# An Antibody Fv against 6-Carboxy-5,6,7,8-tetrahydropterin Synthase

The target is 6-carboxy-5,6,7,8-tetrahydropterin synthase from Pseudomonadota.

Target sequence: MGGSDDGFEFICTRRIEFDAAHRILNHESKCKMLHGHRYALEASFTAKKLDDLGRVIDFGTIREVLGSWVEEHLDHNTILSIKDKKLGGKISSETGQKIYYLKENPTAENIANHLLKEICPKLFAKKNVKCVAIKLYETPNCYVETK

Starting design, an antibody Fv numbered sequentially along each chain: VH: DVQLQESGPSLVKPSQTLSLTCSVTGDSMTPAVLSWIRKFPGNRLEYMGFVDLVEPPQYNPSLKSRISITRDTSKNQYYLDLNSVTTEDTATYYCANSMLKYWGQGTLVTVSA VL: DIVLTQSPATLSVTPGNSVSLSCRASQSISSNLHWYQQKSHESPRLLIKYASTLMSGIPSRFSGSGSGTDFTLSINSVETEDFGMYFCQQSFAYPRTFGGGTKLEIK

Nothing here is measured in a laboratory: the structures are computed, and each effect is called from how well a structure prediction model rates the interface.

## Light-chain CDR2

Q: Relative to the reference, here the starting design, is the candidate with serine in place of light Tyr50 predicted to bind the target more tightly or more loosely?

A: Much more loosely, by prediction. In the reference, light Tyr50 sits in CDR2, hydrogen-bonds to the target's Asp75 and packs against its His76. The serine candidate gets no reliable predicted placement, so its new contacts cannot be read. A likely reason is size: serine has no ring to lay against His76. The starting design remains the reference.

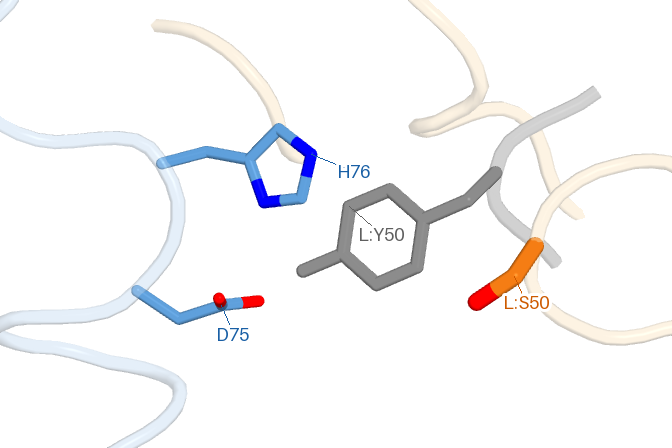
Close-up of serine (orange) in place of light Tyr50 (gray), with the target's Asp75 and His76 in blue. The close-ups each come from a single predicted structure, whose polar contacts are dashed; the description keeps to bonds found in a majority of the models.

## Heavy-chain CDR2 and its surroundings

Q: Is the candidate with glutamate in place of heavy Asp52, glutamine in place of heavy Glu55, valine in place of heavy Met99 and leucine in place of light Asn32 a poorer predicted binder than the reference?

A: Yes, a far poorer one, by prediction. In heavy CDR2 of the reference, Asp52 hydrogen-bonds to the target's Trp69 and His73, while Glu55 packs on those two residues and hydrogen-bonds to Tyr100. Heavy Met99, in CDR3, packs on the target's Glu71, and light Asn32, in CDR1, on His76. The model settles on no dependable pose for the candidate. Four replacements arrive together, so none can be singled out for the loss. The reference is unchanged.

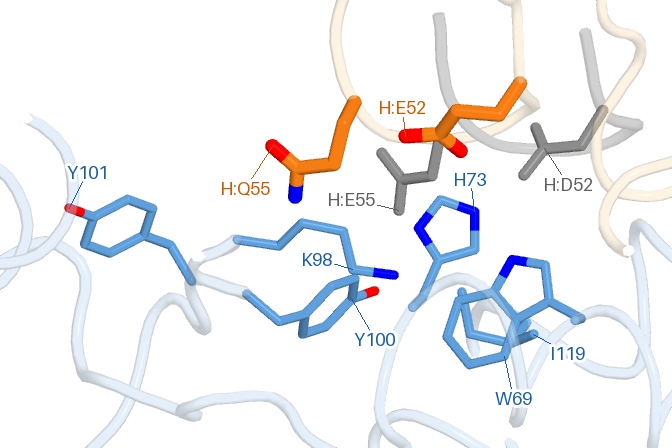
Close-up of glutamine in place of heavy Glu55 and glutamate in place of heavy Asp52, with target residues including Trp69, His73 and Tyr100.

Q: With glycine in place of heavy Met29, phenylalanine in place of heavy Glu55 and arginine in place of light Tyr94, would the binder be expected to hold the target more firmly?

A: Yes, more firmly, by prediction. Heavy Met29, in CDR1, packs on the target's Thr61 and Glu64; glycine keeps no lasting contact. Heavy Phe55 packs on the target's Trp69, His73 and Tyr100, giving up the old hydrogen bond to Tyr100. Light Tyr94, in CDR3, hydrogen-bonds to the target's Glu72; arginine forms a salt bridge there instead, though it lies near the like-charged Lys98. An aromatic ring among aromatic neighbours plausibly helps, but the three effects are not separated. All three replacements carry forward into the new reference.

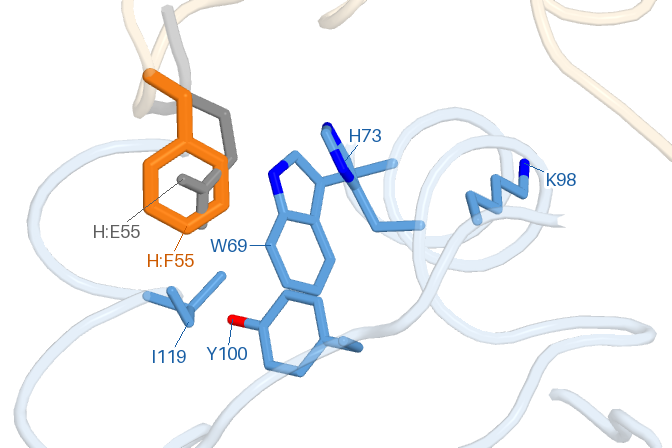
Close-up of phenylalanine in place of heavy Glu55, with the target's Trp69, His73, Lys98, Tyr100 and Ile119.

## Light-chain CDR3

Q: What is the predicted binding consequence of glycine in place of heavy Asp27, methionine in place of light Phe92 and threonine in place of light Arg94?

A: Essentially unaltered binding, by prediction. Heavy Asp27, in CDR1, loses its backbone hydrogen bond to the target's Thr61. Light Phe92 packs on the target's Thr95 and Gln97, and methionine keeps only Thr95. Light Thr94 gives up arginine's salt bridge with Glu72 but pairs backbone to backbone with Gly96. Elsewhere, light Lys49 gains a salt bridge with the target's Glu71, which may offset some of what is lost. None of the three is carried forward.

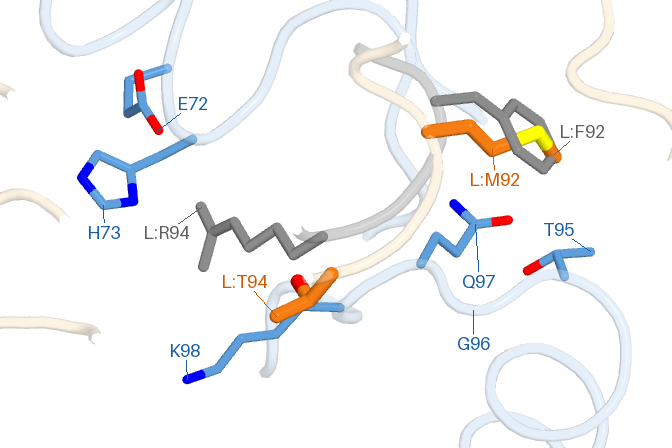
Close-up of threonine in place of light Arg94 and methionine in place of light Phe92, with target residues including Glu72, Thr95 and Lys98.

## Heavy-chain CDR3 and CDR1

Q: What verdict does the prediction give alanine in place of heavy Ser98 for binding the target?

A: Neutral; predicted binding is flat. Heavy Ser98, in CDR3, uses its side chain to hydrogen-bond to the backbone of the target's Ser68. Alanine cannot do that, yet it still packs on Ser68. As the only replacement here, it suggests that this hydrogen bond adds little and that a small side chain is enough. Serine stays in the reference.

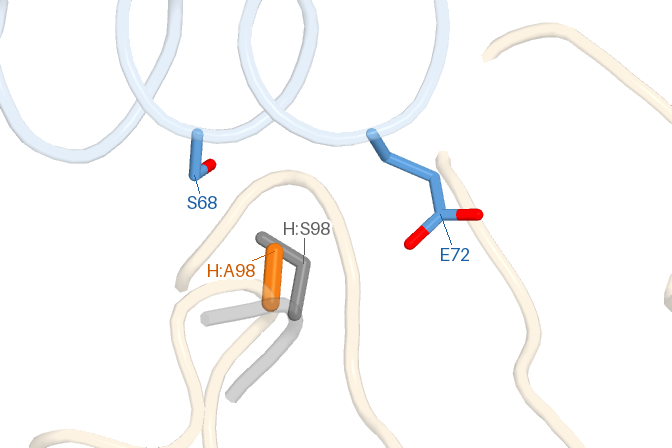
Close-up of alanine in place of heavy Ser98, with the target's Ser68 and Glu72.

Q: Does glycine in place of heavy Ser28 reduce the binder's predicted affinity for the target?

A: No, the prediction leaves it about as it is. Heavy Ser28, in CDR1, only grazes the target's Asp58, Gly60, Thr61 and Glu64, and glycine grazes the same four. The serine side chain probably has little to lose here, being small and without a firm contact of its own. The reference keeps Ser28.

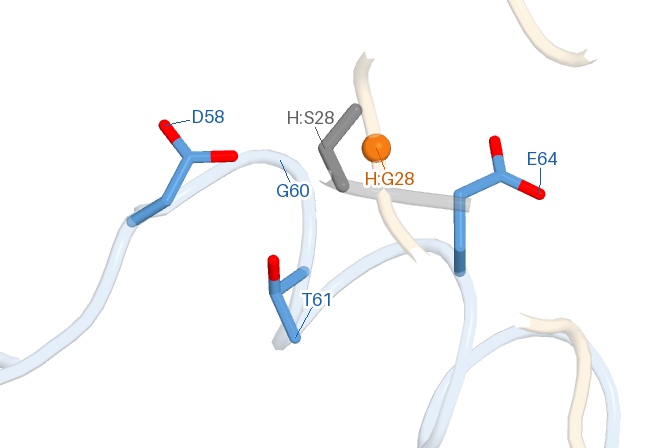
Close-up of glycine in place of heavy Ser28, with the target's Asp58, Gly60, Thr61 and Glu64.

Q: Relative to the reference, is the candidate with asparagine in place of heavy Ser28, tyrosine in place of heavy Phe50, asparagine in place of heavy Tyr102 and glutamine in place of light Ala93 a tighter or a looser predicted binder?

A: Looser, by prediction. Heavy Asn28 now packs on the target's Glu64, and heavy Tyr50, in CDR2, keeps Phe50's packing on Glu72 and His73. Heavy Asn102, in CDR3, loses a faint touch on Glu64. Light Gln93, in CDR3, gains a hydrogen bond to the backbone of Thr95, but light Gln27 loses its own bond to that backbone. Light Lys49 also gains a salt bridge with Glu71, and light Arg94 a backbone pairing with Gly96. These contacts do not explain the decline, and the four replacements cannot be told apart. None is kept.

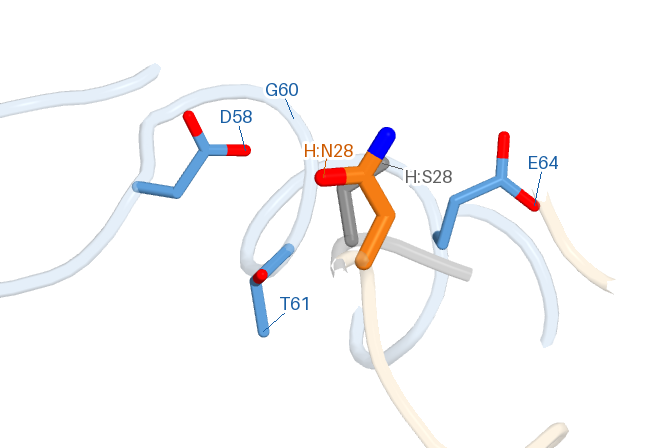
Close-up of asparagine in place of heavy Ser28, with the target's Asp58, Gly60, Thr61 and Glu64.

## Light-chain CDR1 and CDR2 beside both heavy loops

Q: Is the candidate with aspartate in place of heavy Pro31, tyrosine in place of light Asn32 and isoleucine in place of light Tyr50 a poorer predicted binder than the reference?

A: Yes, much poorer, by prediction. Heavy Asp31, in CDR1, makes only a marginal approach to the target's Lys127. Light Tyr32 gains hydrogen bonds to Asp75 and His76 and packs on both. Light Ile50, however, holds no steady contact, where Tyr50 hydrogen-bonds to Glu71 and Asp75 and packs on His76. Heavy Val33 also loses its packing on Glu72, and light Phe92 shifts from Thr95 to His76. Losing the ring at light position 50 may be part of the cause, but this group cannot prove it. The reference stands.

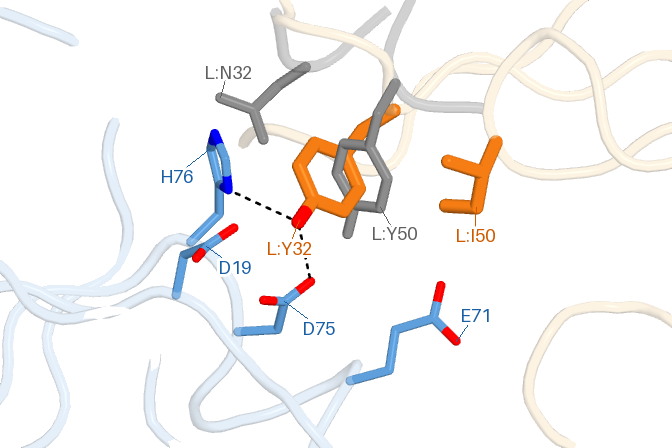
Close-up of tyrosine in place of light Asn32 and isoleucine in place of light Tyr50, with the target's Asp19, Glu71, Asp75 and His76.

Q: With leucine in place of heavy Phe55, aspartate in place of light Tyr50 and glycine in place of light Arg94, would the binder be expected to hold the target more firmly?

A: No, far less firmly, by prediction. The reference has heavy Phe55 against the target's Trp69, His73 and Tyr100, light Tyr50 at Glu71, Asp75 and His76, and light Arg94 in a salt bridge with Glu72. No trustworthy arrangement emerges for the candidate. Aspartate near Glu71 and Asp75 would bring like charges together, a plausible handicap, though the three replacements share the result. The reference does not change.

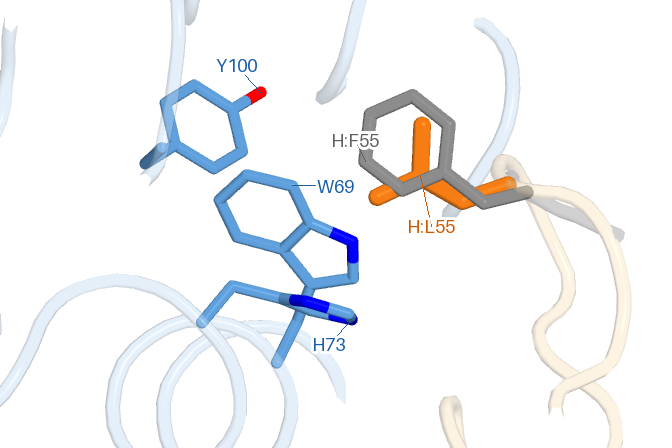
Close-up of leucine in place of heavy Phe55, with the target's Trp69, His73 and Tyr100.

## Heavy-chain CDR2 and CDR1

Q: What is the predicted binding consequence of arginine in place of heavy Asp52?

A: Strongly reduced binding, by prediction. Heavy Asp52, in CDR2, hydrogen-bonds to the target's His73 in the current reference. With arginine, the model no longer commits to a pose. This is a single replacement, so the loss belongs to it. The likely reason is that a short, negative side chain gives way to a long, positive one. Asp52 stays.

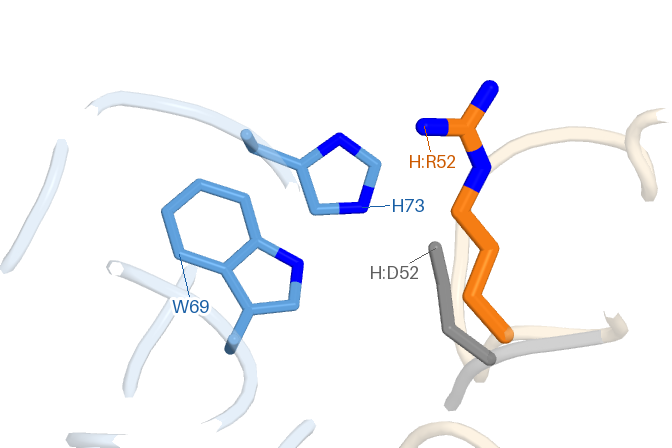
Close-up of arginine in place of heavy Asp52, laid onto the earlier design's pose, with the target's Trp69 and His73.

Q: What verdict does the prediction give isoleucine in place of heavy Gly29, glutamate in place of heavy Val33, phenylalanine in place of light Gln27 and leucine in place of light Asn32?

A: Unfavourable; predicted binding drops sharply. Heavy Val33, in CDR1, packs on the target's Glu72, and light Gln27, in CDR1, hydrogen-bonds to the backbone of Thr95. Light Asn32 packs on His76, while heavy Gly29 has no steady contact. The candidate's pose is too uncertain to interpret. Glutamate facing Glu72 would set two negative charges side by side, which may contribute, but the group hides each share. The reference is retained.

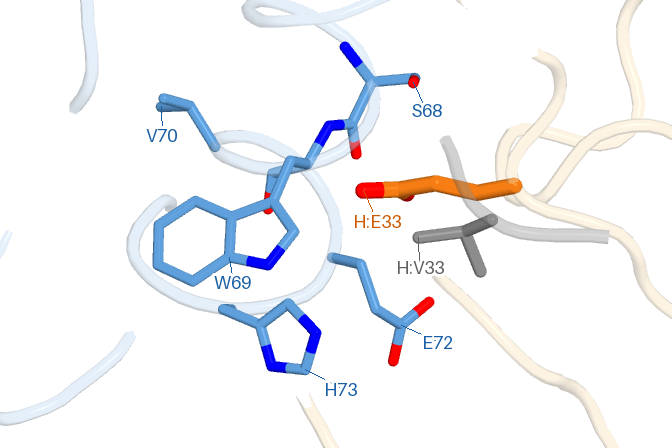
Close-up of glutamate in place of heavy Val33, laid onto the earlier design's pose, with target residues including Trp69, Glu72 and His73.

## Heavy-chain CDR3 with light-chain CDR2

Q: Does the combination of proline in place of heavy Thr30, alanine in place of heavy Ser98, arginine in place of heavy Lys101 and phenylalanine in place of light Tyr50 reduce the binder's predicted affinity?

A: No, it raises it, by prediction. Heavy Arg101, in CDR3, forms a salt bridge with the target's Glu71, where Lys101 has no steady contact. Light Phe50 drops tyrosine's hydrogen bonds to Glu71 and Asp75 but still packs on His76. Heavy Pro30, in CDR1, touches Val65 and Lys127 as lightly as threonine does, and heavy Ala32 gains a backbone pairing with Glu64. Alanine at 98 is neutral when tried alone, and the new salt bridge is a plausible contributor, but no single replacement earns the credit. All four carry forward into the new reference.

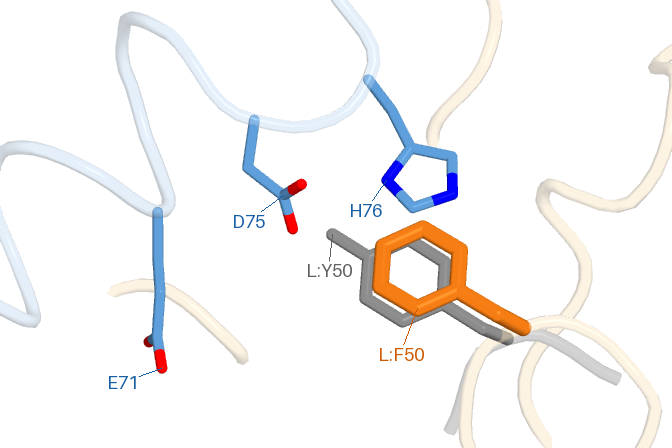
Close-up of phenylalanine in place of light Tyr50, with the target's Glu71, Asp75 and His76.

## The two CDR3 loops

Q: Relative to the reference, is the candidate with glutamate in place of light Phe92 a tighter or a looser predicted binder?

A: Looser, by prediction. Light Phe92, in CDR3, packs on the target's Thr95 and Gln97; glutamate keeps only Gln97. The change stands alone, so the loss is its own. Swapping a nonpolar ring for a charged chain probably costs packing. Phe92 stays.

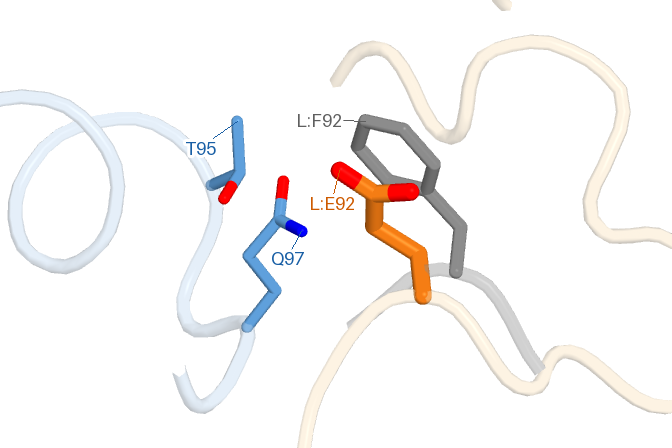
Close-up of glutamate in place of light Phe92, with the target's Thr95 and Gln97.

Q: Is the candidate with tyrosine in place of heavy Arg101, arginine in place of heavy Tyr102 and tyrosine in place of light Arg94 a poorer predicted binder than the reference?

A: No, a roughly equivalent one, by prediction. Heavy Tyr101 gives up the salt bridge with the target's Glu71, while heavy Arg102 gains one with Glu64, despite lying near the like-charged Arg63. Light Tyr94 hydrogen-bonds to Glu72 and still packs on Lys98. One salt bridge may stand in for the other. The reference keeps its own three residues.

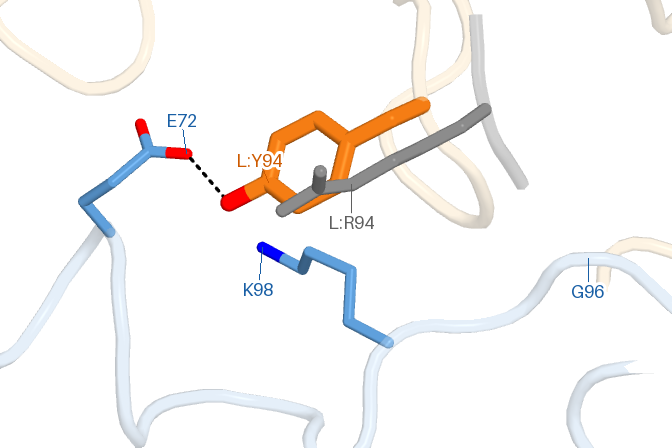
Close-up of tyrosine in place of light Arg94, with the target's Glu72, Gly96 and Lys98.

## The edge of heavy-chain CDR2

Q: With asparagine in place of heavy Gln58, would the binder be expected to hold the target more firmly?

A: Yes, more firmly, by prediction. Heavy position 58 lies in CDR2, and neither glutamine nor the shorter asparagine makes a steady contact with the target. The gain belongs to this lone replacement, but the contacts do not explain it. Asn58 carries forward.

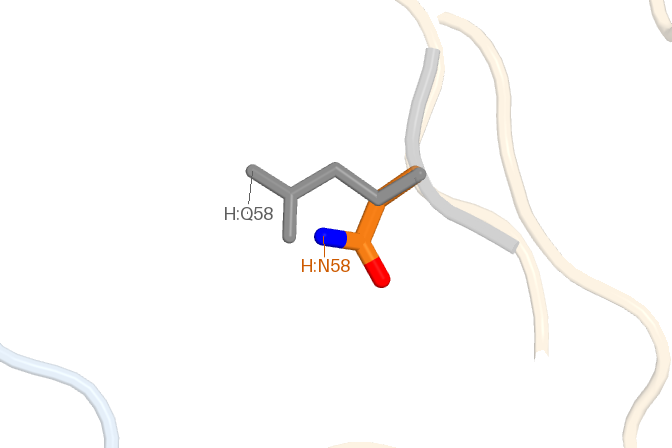
Close-up of asparagine in place of heavy Gln58, with no target residue close enough to be drawn.

## The complete interface

Q: Which design is the overall best, and what does it contain?

A: It is this last candidate, predicted to bind far better than the starting design. It combines heavy Gly29, Pro30, Phe55, Asn58, Ala98 and Arg101 with light Phe50 and Arg94.

Final design: VH: DVQLQESGPSLVKPSQTLSLTCSVTGDSGPPAVLSWIRKFPGNRLEYMGFVDLVFPPNYNPSLKSRISITRDTSKNQYYLDLNSVTTEDTATYYCANAMLRYWGQGTLVTVSA VL: DIVLTQSPATLSVTPGNSVSLSCRASQSISSNLHWYQQKSHESPRLLIKFASTLMSGIPSRFSGSGSGTDFTLSINSVETEDFGMYFCQQSFARPRTFGGGTKLEIK

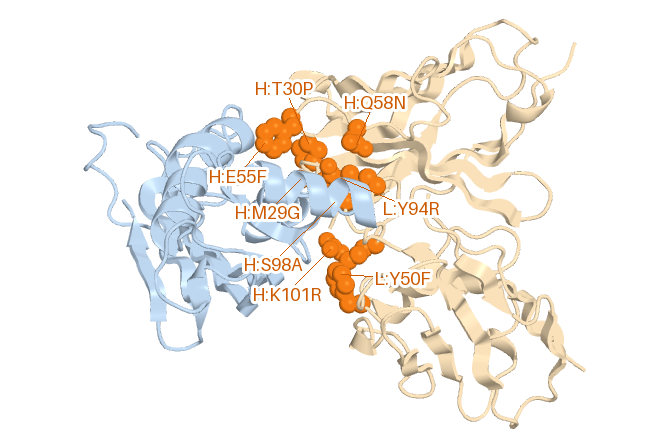
The whole final complex, with the target pale blue, the binder pale orange, and side chains that differ from the start as orange spheres.

Q: What does this target want from a binder?

A: The predictions favor a short acid at heavy 52, beside the target's His73; arginine there is clearly costly, and glutamate appears only in a losing group. At heavy 55 they favor an aromatic ring near Trp69, His73 and Tyr100, though phenylalanine's benefit is never isolated. The neighbouring heavy Leu53 and Val54 offer nonpolar packing around Ile119 and Leu123, but are never varied.

On the light chain, position 50 favors an aromatic ring against His76. Serine alone does badly, and phenylalanine's place in an improved group suggests that tyrosine's hydrogen bonds are dispensable. Position 92 favors a nonpolar side chain: glutamate loses ground, while methionine is tolerated within a group. Position 94 is more forgiving, since arginine, threonine and tyrosine all appear in designs that hold up.

The target's Glu64, Glu71 and Glu72 invite positive partners, such as heavy Arg101 and light Arg94 and Arg96, although no trial proves any one of them essential. Added acids near these residues are best avoided, a caution drawn from grouped changes. Small residues suit heavy 28 and 98, where serine can give way to glycine or alanine, respectively, at little predicted cost. Asparagine at heavy 58 is favored for reasons the contacts do not reveal.